# Nanobody mutations against a ribosomal L7ae family protein

The target is a ribosomal protein L7ae family protein from Bacillota.

Target sequence: MPLSEIKETKNRTVGTKQTLKALQKGKAIKVFIALDAEKRVTDPVVALCKEKNVPVETVDTMAELGKSCGIAVGCACAAIIDPGKEV

Starting nanobody, numbered sequentially along its chain: DVQLVESGGGLVQPGGSLRLSCAASGFTFSIKTMGWFRQAPGKEREFIGAILIAIDLPYYAVSEKGRFTISRDNSKNTLYLQMNSLRPEDTAVYYCAAKKTRVSGEFGSSNFDYWGQGTLVTVSS

A model of the two together, with the target as the first chain:
């Protein structure tokens, strides 16, 4: 089920800054990346996902990802974090 | 329809290296993820790793980190598996696989839609 995981959990980050922090701390267990986001915004996230071997799901648009995260604006990156913790 | 053809298998000595190739053809625009599996005699098919095509991002089974590298040539729709420091226990038929979903964390064999015929790798002195 695409995006159902991020919709159904409160244990998540929304936005590039929060997602990068979660990746740096080793708390991200799955990351979502919008393909229409600027590469300069998403490239650092992709690099950390590669370095830390974190699973990634891509979505076509920031609008779709933002909607799945329950926000009114587009979202370039989001993550699911270690169960039982909030960011 | 999508067709996957592996090549590069063969006999190699322990400690050696080998690079496998997988050429994809047909309606390849539908493929979002490609990966490698292997099956040793008498064992179940084992996931090695996969790559998300759109962002060229590899993901590896924990057991294979450090010796195997997955890469892709965008211009030729070709997936590679570079295998180093090969051991007799790496002897298996290696399969290229592809799926239409963009999720790198769902790598059970049942999640892959297309499969190649396999290429045999034998590691023996």
């Amino acid at each position: 089920m695409p995006l159902s995981e991020i919709k159904e959990t409160k244990n998540r980050t929304v936005g590039t800054k929060q997602t990068l922090k979660a990746l740096q701390k080793g708390k991200a267990i799955k990351v979502f990346i919008a393909l229409d986001a600027e590469k300069r915004v998403t490239d650092p996230v992709v690099a950390l996902c590669k370095e830390k071997n974190v699973p990634v799901e891509t979505v076509d648009t920031m609008a779709e990802l933002g909607k799945s995260c329950g926000i009114a604006v587009g979202c370039a990156c989001a993550a699911i974090i270690d169960p039982g913790k909030e960011v | 329809d999508v067709q996957l053809v592996e090549s590069g298998g063969g006999l190699v000595q322990p400690g050696g290296s080998l690079r496998l190739s997988c050429a994809a053809s047909g309606f390849t625009f539908s493929i979002k993820t490609m990966g490698w599996f292997r099956q040793a005699p008498g064992k179940e098919r084992e996931f090695i790793g996969a790559i998300l095509i759109a962002i060229d991002l590899p993901y590896y089974a924990v057991s294979e980190k450090g010796r195997f590298t997955i890469s892709r040539d965008n211009s030729k729709n070709t997936l590679y598996l570079q295998m180093n420091s090969l051991r007799p226990e790496d002897t298996a038929v290696y399969y290229c696989a592809a799926k239409k979903t963009r999720v790198s964390g769902e790598f059970g064999s049942s999640n892959f839609d297309y499969w190649g015929q396999g290429t045999l790798v034998t590691v023996s002195s």

Every structure and binding outcome here is computed, not measured.

## S to V at position 104

Does this mutation weaken or strengthen the binder's predicted grip?

It weakens it greatly. The binder's S104 hydrogen-bonds to the backbone of target V56, and valine has no hydroxyl to offer. That loss may matter in this sequence, though the variant has no reliable pose to confirm it.

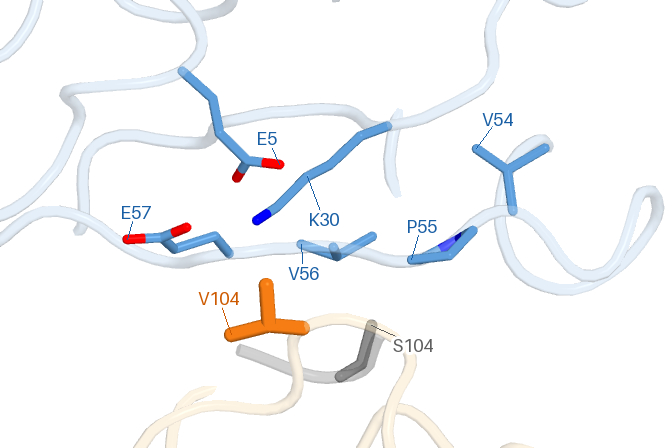
S to V at position 104 near target P55, V56 and E57, with the old side chain gray, the new one orange and target residues blue. Here and below, any dashes link polar atoms that lie close in one sampled model; the text counts only contacts that most of the models share.

## Y to V at position 59, R to L at 102, S to V at 104, G to L at 105

What is your call on these mutations: keep, cut or indifferent?

Cut; predicted binding worsens sharply. Binder Y59 rests against target N53, V54 and P55, while binder R102 forms a salt bridge with target D60. The ring, the charge and the serine hydroxyl disappear together, so none can be singled out.

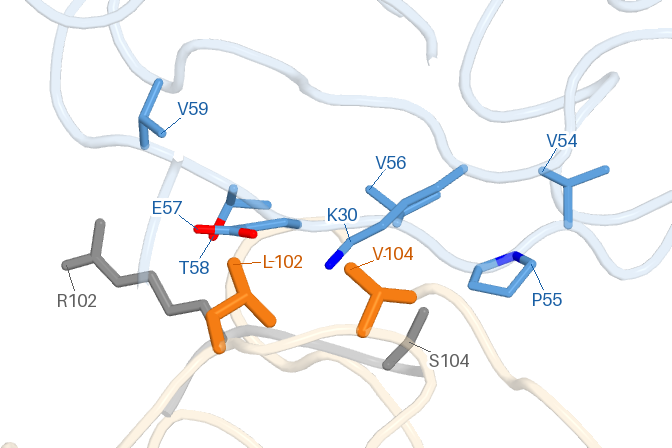
R to L at position 102 and S to V at 104, laid onto the earlier pose beside target V56, E57 and T58.

## Y to N at position 59, V to E at 103, S to T at 104, G to F at 105

What happens to binding when the binder carries this set?

It is predicted to deteriorate. Binder V103 lies against target E57, so a glutamate there could be repelled. With several changes and an uncertain pose, that is only one possible cause.

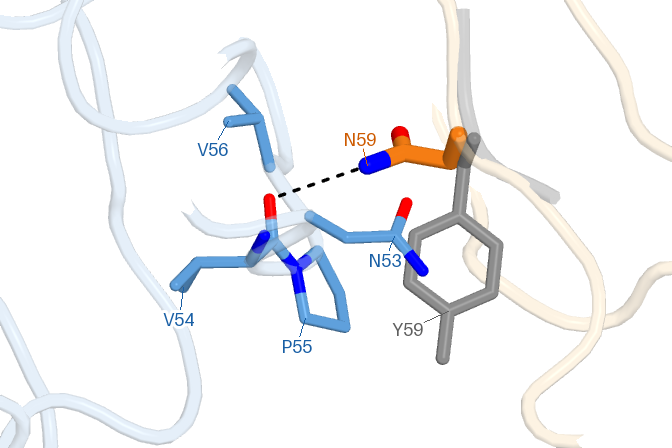
Y to N at position 59 beside target N53, V54 and P55.

## P to T at position 58

Would this design bind more weakly than the running best, or more strongly?

More weakly, by prediction. The binder's P58 leans on target K50. Proline also restricts the backbone, so threonine may loosen CDR2 in this setting, but its placement is unresolved.

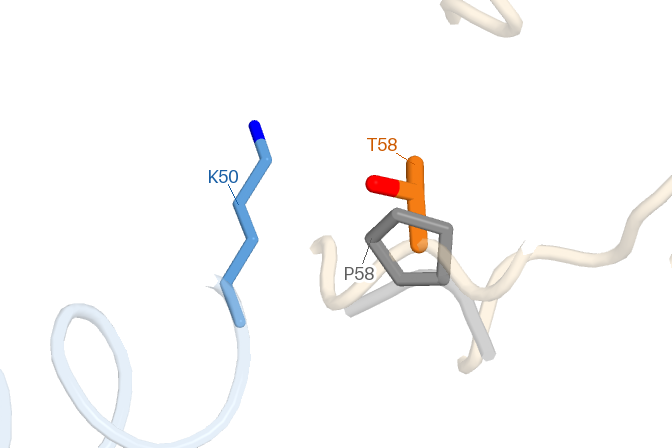
P to T at position 58 beside target K50.

## N to Y at position 111

Suppose this mutation is present. Does the nanobody become a poorer binder?

No, it is predicted to be a better one, and it becomes the running best. Neither residue at 111 makes steady contact with the target. However, binder R102 gains a backbone-to-backbone hydrogen bond with target T58, suggesting that tyrosine helps indirectly by shaping CDR3.

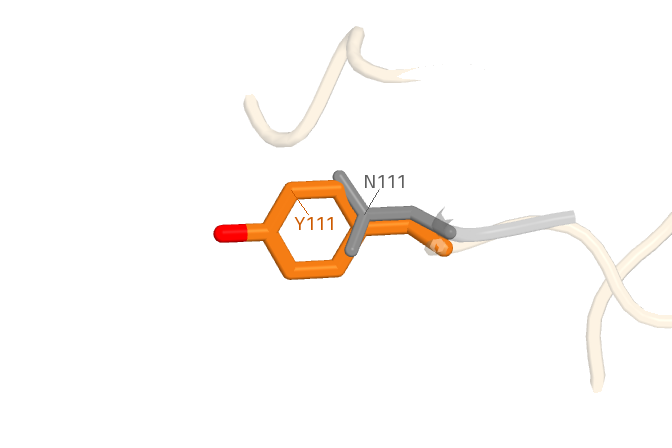
N to Y at position 111, with no target residue close enough to draw.

## L to F at position 52, L to I at 57, Y to K at 59, G to Y at 105

Do these mutations loosen or tighten the modeled grip?

They loosen it severely. Binder L52 touches target V56, and binder L57 nestles among target V46, C49, K50 and V56. Reshaping both leucines may spoil this largely nonpolar fit, although losing the ring at 59 or adding bulk at 105 could also be responsible.

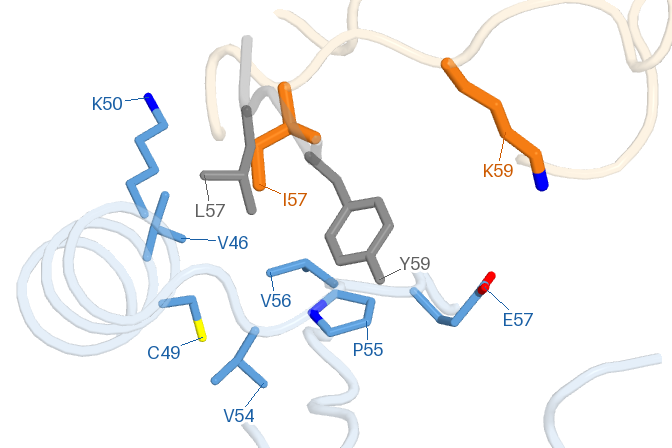
L to I at position 57 and Y to K at 59 near target V46, C49, K50 and V54.

## I to V at position 55, R to S at 102, V to T at 103, S to I at 104

Keep, cut or indifferent: where does this set belong?

Cut; computed binding falls steeply. The original binder residues all meet the target stretch from V56 to D60. The replacements trim nonpolar surface, remove the charge facing target D60 and drop the hydroxyl at 104, plausibly weakening several attachments at once.

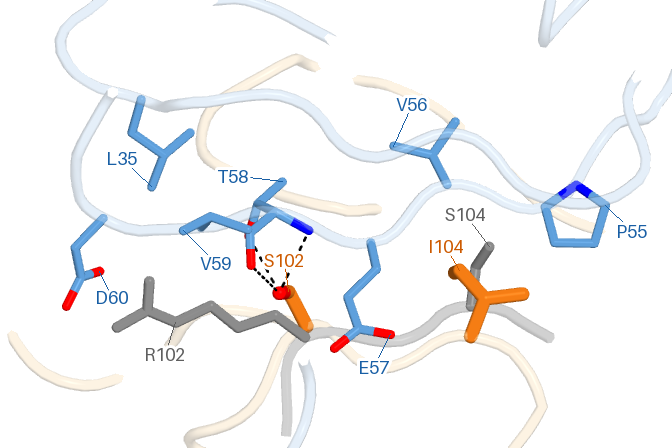
R to S at position 102 and S to I at 104 along target V56 through D60.

## S to V at position 104, with Y111 present

What happens to binding when the running best carries this valine?

It is expected to deteriorate badly. Here binder S104 holds target V56 through both its backbone and its side chain. Valine cannot make the side-chain bond, and the binder's Y111 evidently does not compensate.

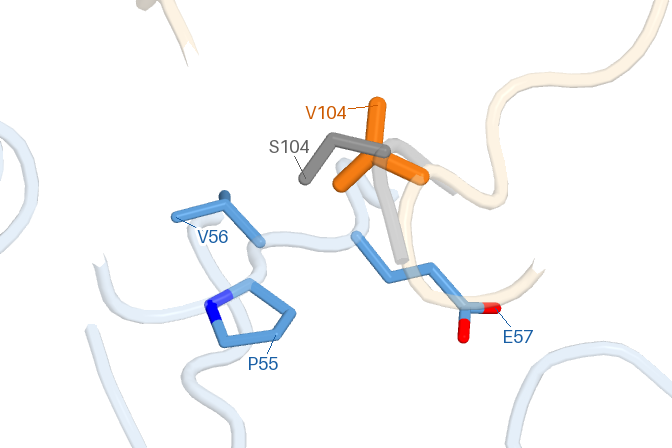
S to V at position 104 beside target P55, V56 and E57.

## I to L at position 31

Would this variant be weaker than the running best, or stronger?

Weaker, according to the prediction. In the binder's CDR1, I31 has no steady target contact, whereas L31 grazes target L35. Meanwhile, binder L57 loses contact with target C49, hinting at a small shift across the interface.

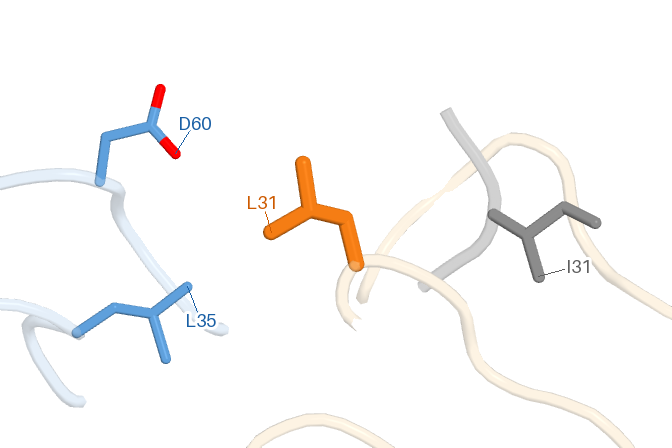
I to L at position 31 near target L35 and D60, with the old binder laid onto the new pose.

## T to S at position 101

Suppose serine takes this position. Is the binder poorer for it?

No, predicted binding improves, and S101 joins Y111 in the running best. Neither threonine nor serine steadily touches the target, so the contacts do not explain why removing a methyl group helps.

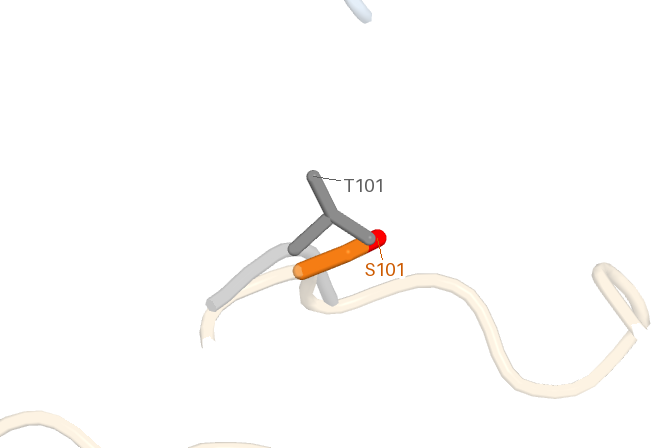
T to S at position 101, with no target residue near enough to show.

## P to T at position 58, with S101 and Y111 present

Does threonine weaken or strengthen the predicted grip in this background?

It weakens it markedly. The proline ring that meets target K50 is gone, and no dependable pose emerges. This version of the binder may rely on the ring's contact or its stiffness.

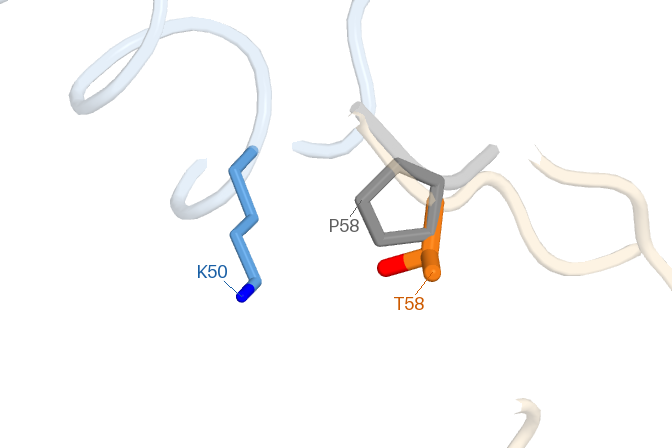
P to T at position 58 next to target K50.

## S to V at position 104, with S101 and Y111 present

What is the call on valine here: keep, cut or indifferent?

Cut; modeled binding is far worse. Binder S104 still bonds to target V56 through backbone and hydroxyl alike. Losing the hydroxyl remains a plausible cost in these surroundings, though the variant cannot be placed reliably.

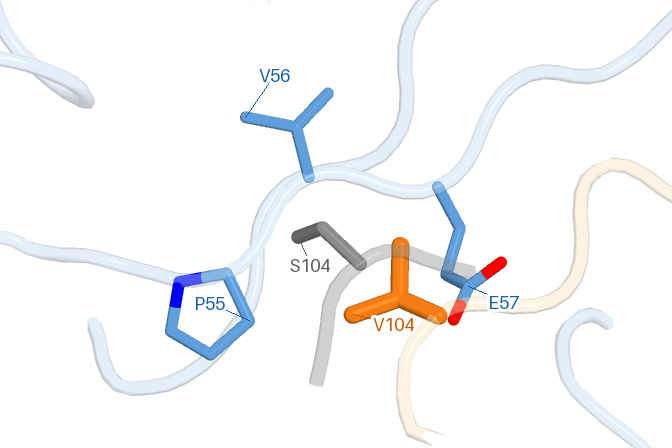
S to V at position 104 facing target P55, V56 and E57.

## Y to V at position 59

What happens to binding with this mutation alone?

It is predicted to drop steeply. The binder's tyrosine spreads across the target loop at N53, V54 and P55. Valine is nonpolar but probably too short to cover that surface.

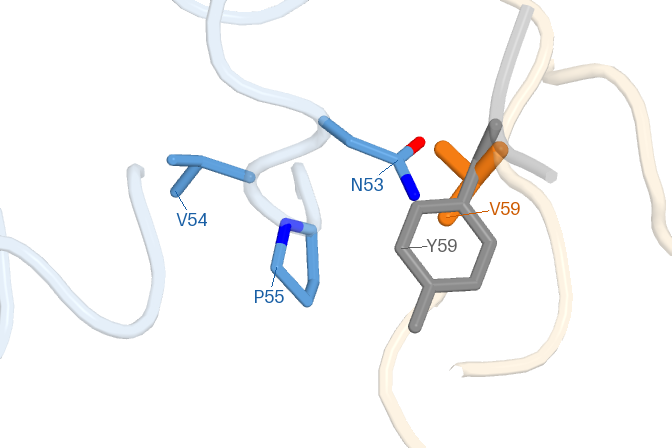
Y to V at position 59 beside target N53, V54 and P55.

## Y to T at position 59

Would threonine give weaker or stronger binding than the running best?

Much weaker, as modeled. Binder T59 only brushes target N53, leaving the loop that tyrosine covers largely untouched. Binder Y60 loses its hydrogen bond to target N53, and binder L57 leaves target V46 and C49. New contacts from binder L52 and I55 do not compensate, suggesting that the ring helps seat CDR2.

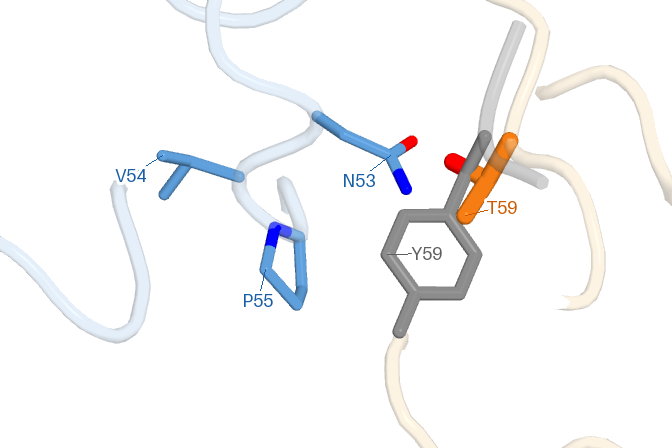
Y to T at position 59 beside target N53, V54 and P55.

## P to W at position 58

Suppose tryptophan sits here. Does the binder become poorer?

Yes, far poorer by prediction. A bulky side chain replaces the compact proline against target K50. Crowding or an altered loop shape could explain the result, but no trustworthy pose distinguishes them.

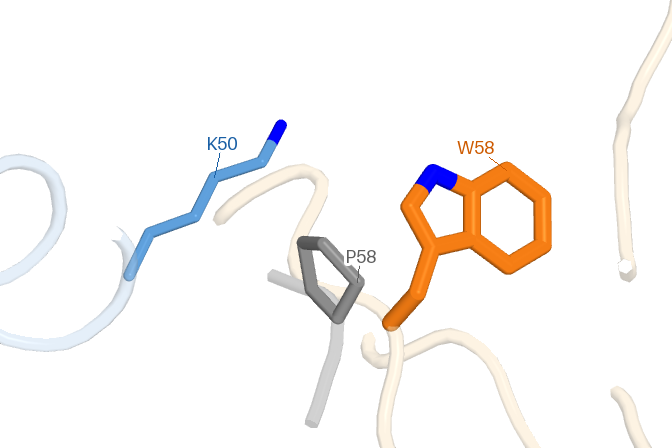
P to W at position 58 beside target K50.

## I to L at position 31, P to T at 58, S to T at 101, S to V at 104

Does this combination weaken or strengthen the predicted grip?

It strengthens it, and this design becomes the running best. Binder V104 loses the hydroxyl bond but keeps backbone pairing with target V56. Binder L31 and T58 only skim target L35 and K50, respectively, and binder T101 has no steady contact.

Elsewhere, binder Y59 trades contacts with target N53 and P55 for a hydrogen bond to the backbone of target C49. Binder L52 reaches target T58 and binder I55 reaches target V46, while binder L57 leaves target C49.

Three of these mutations hurt individually, and the fourth reverses a gain. Together they may favor a different seating of CDR2, so none earns the credit alone.

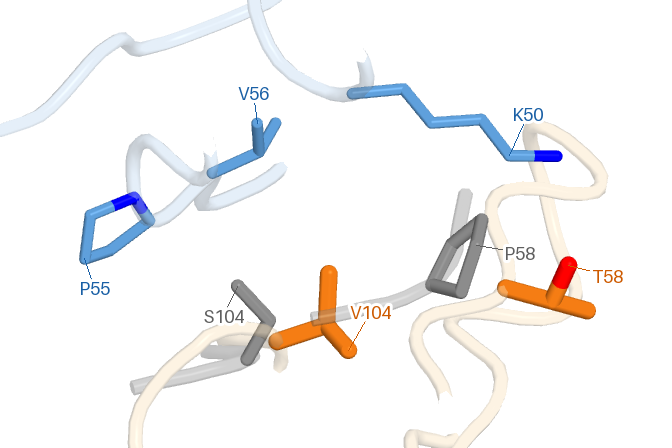
S to V at position 104 and P to T at 58 near target K50, P55 and V56.

## L to I at position 52, T to P at 58, R to S at 102, V to A at 104

How would you call this set: keep, cut or indifferent?

Cut; predicted binding worsens greatly. Binder S102 hydrogen-bonds to target T58 but lacks arginine's salt bridge to target D60. Binder I52 loses touch with target T58, and binder Y59 loses its bond to target C49. These losses may outweigh the added packing of binder P58 and A104, though no single mutation is isolated.

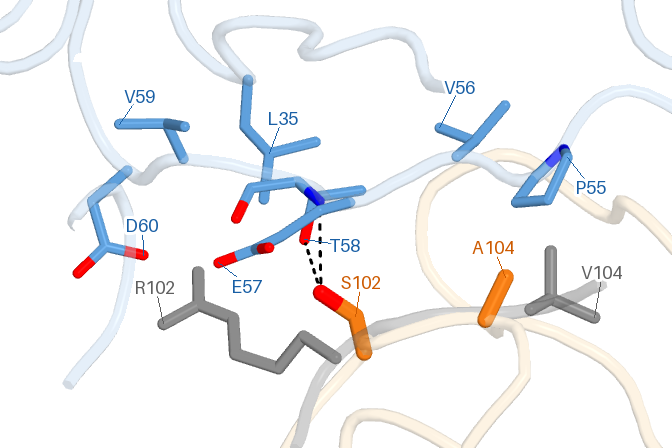
R to S at position 102 and V to A at 104 near target V56, T58 and D60.

## V to S at position 103

What happens to binding when the binder carries this serine?

It is expected to stay about level, so the running best stands. Binder V103 touches target K30 and E57, whereas serine retains only E57. Binder E106 gains a salt bridge with target K30, which may offset the loss.

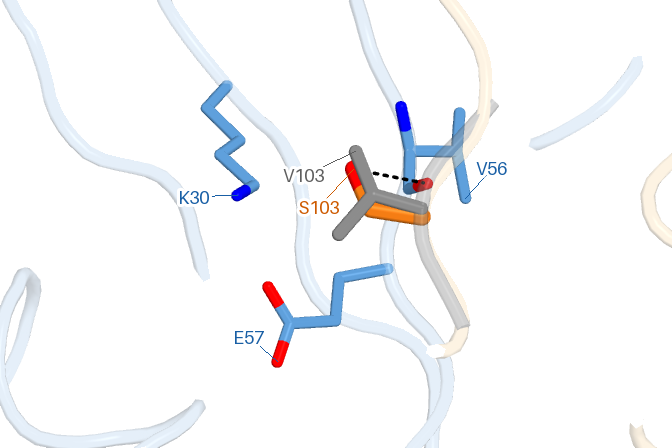
V to S at position 103 near target K30, V56 and E57.

## T to A at position 58

Would this design bind more weakly or more strongly than the running best?

Probably neither; predicted binding is roughly equal, and threonine stays. Both residues merely graze target K50, and binder Y59 regains contact with target N53. Threonine's hydroxyl appears to contribute little.

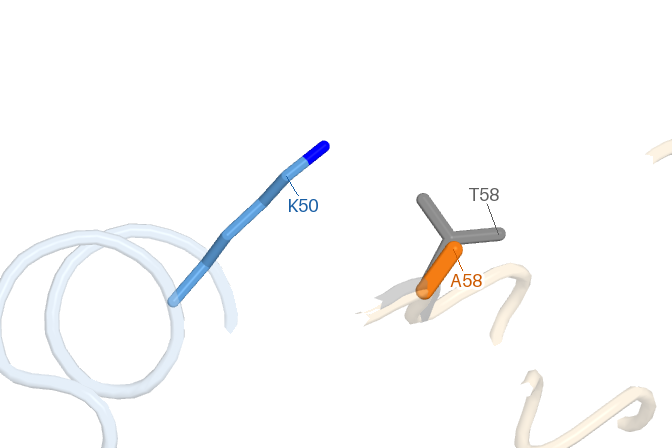
T to A at position 58 beside target K50.

## What this target wants from a binder

The best design overall carries I to L at position 31, P to T at 58, S to V at 104 and N to Y at 111. It is predicted to bind far better than the start, with a confidently modeled interface.

Final sequence: DVQLVESGGGLVQPGGSLRLSCAASGFTFSLKTMGWFRQAPGKEREFIGAILIAIDLTYYAVSEKGRFTISRDNSKNTLYLQMNSLRPEDTAVYYCAAKKTRVVGEFGSSYFDYWGQGTLVTVSS

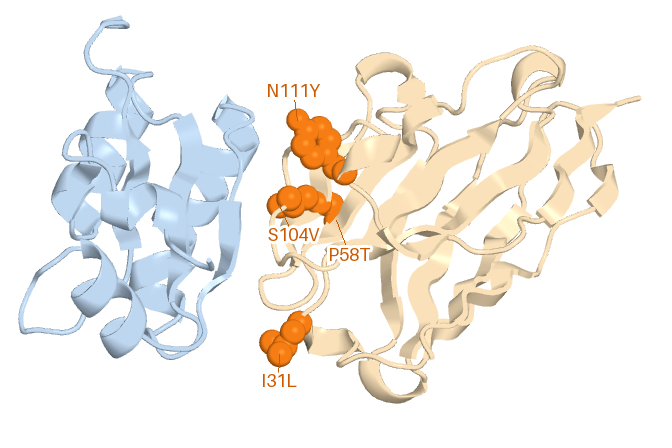
The final complex, with the target pale blue, the binder pale orange and side chains that differ from the start as orange spheres.

The predictions favor nonpolar CDR2 side chains at binder positions 52, 54, 55 and 57, covering target L35, V46, K50, V56 and T58. They also favor tyrosine at 59, which combines packing with hydrogen bonds to the backbone of target C49 and V54.

In CDR3, they favor backbone pairing from binder 102 and 104 to target T58 and V56. Arginine at 102 complements target D60, although it is never changed alone. Position 103 tolerates serine, and tyrosine at 111 seems to help indirectly.

The predictions argue against small residues at binder 59 and tryptophan at 58. Leucine at 31, threonine at 58 and valine at 104 are best avoided as lone changes, since they are favored here only in combination, alongside threonine at 101.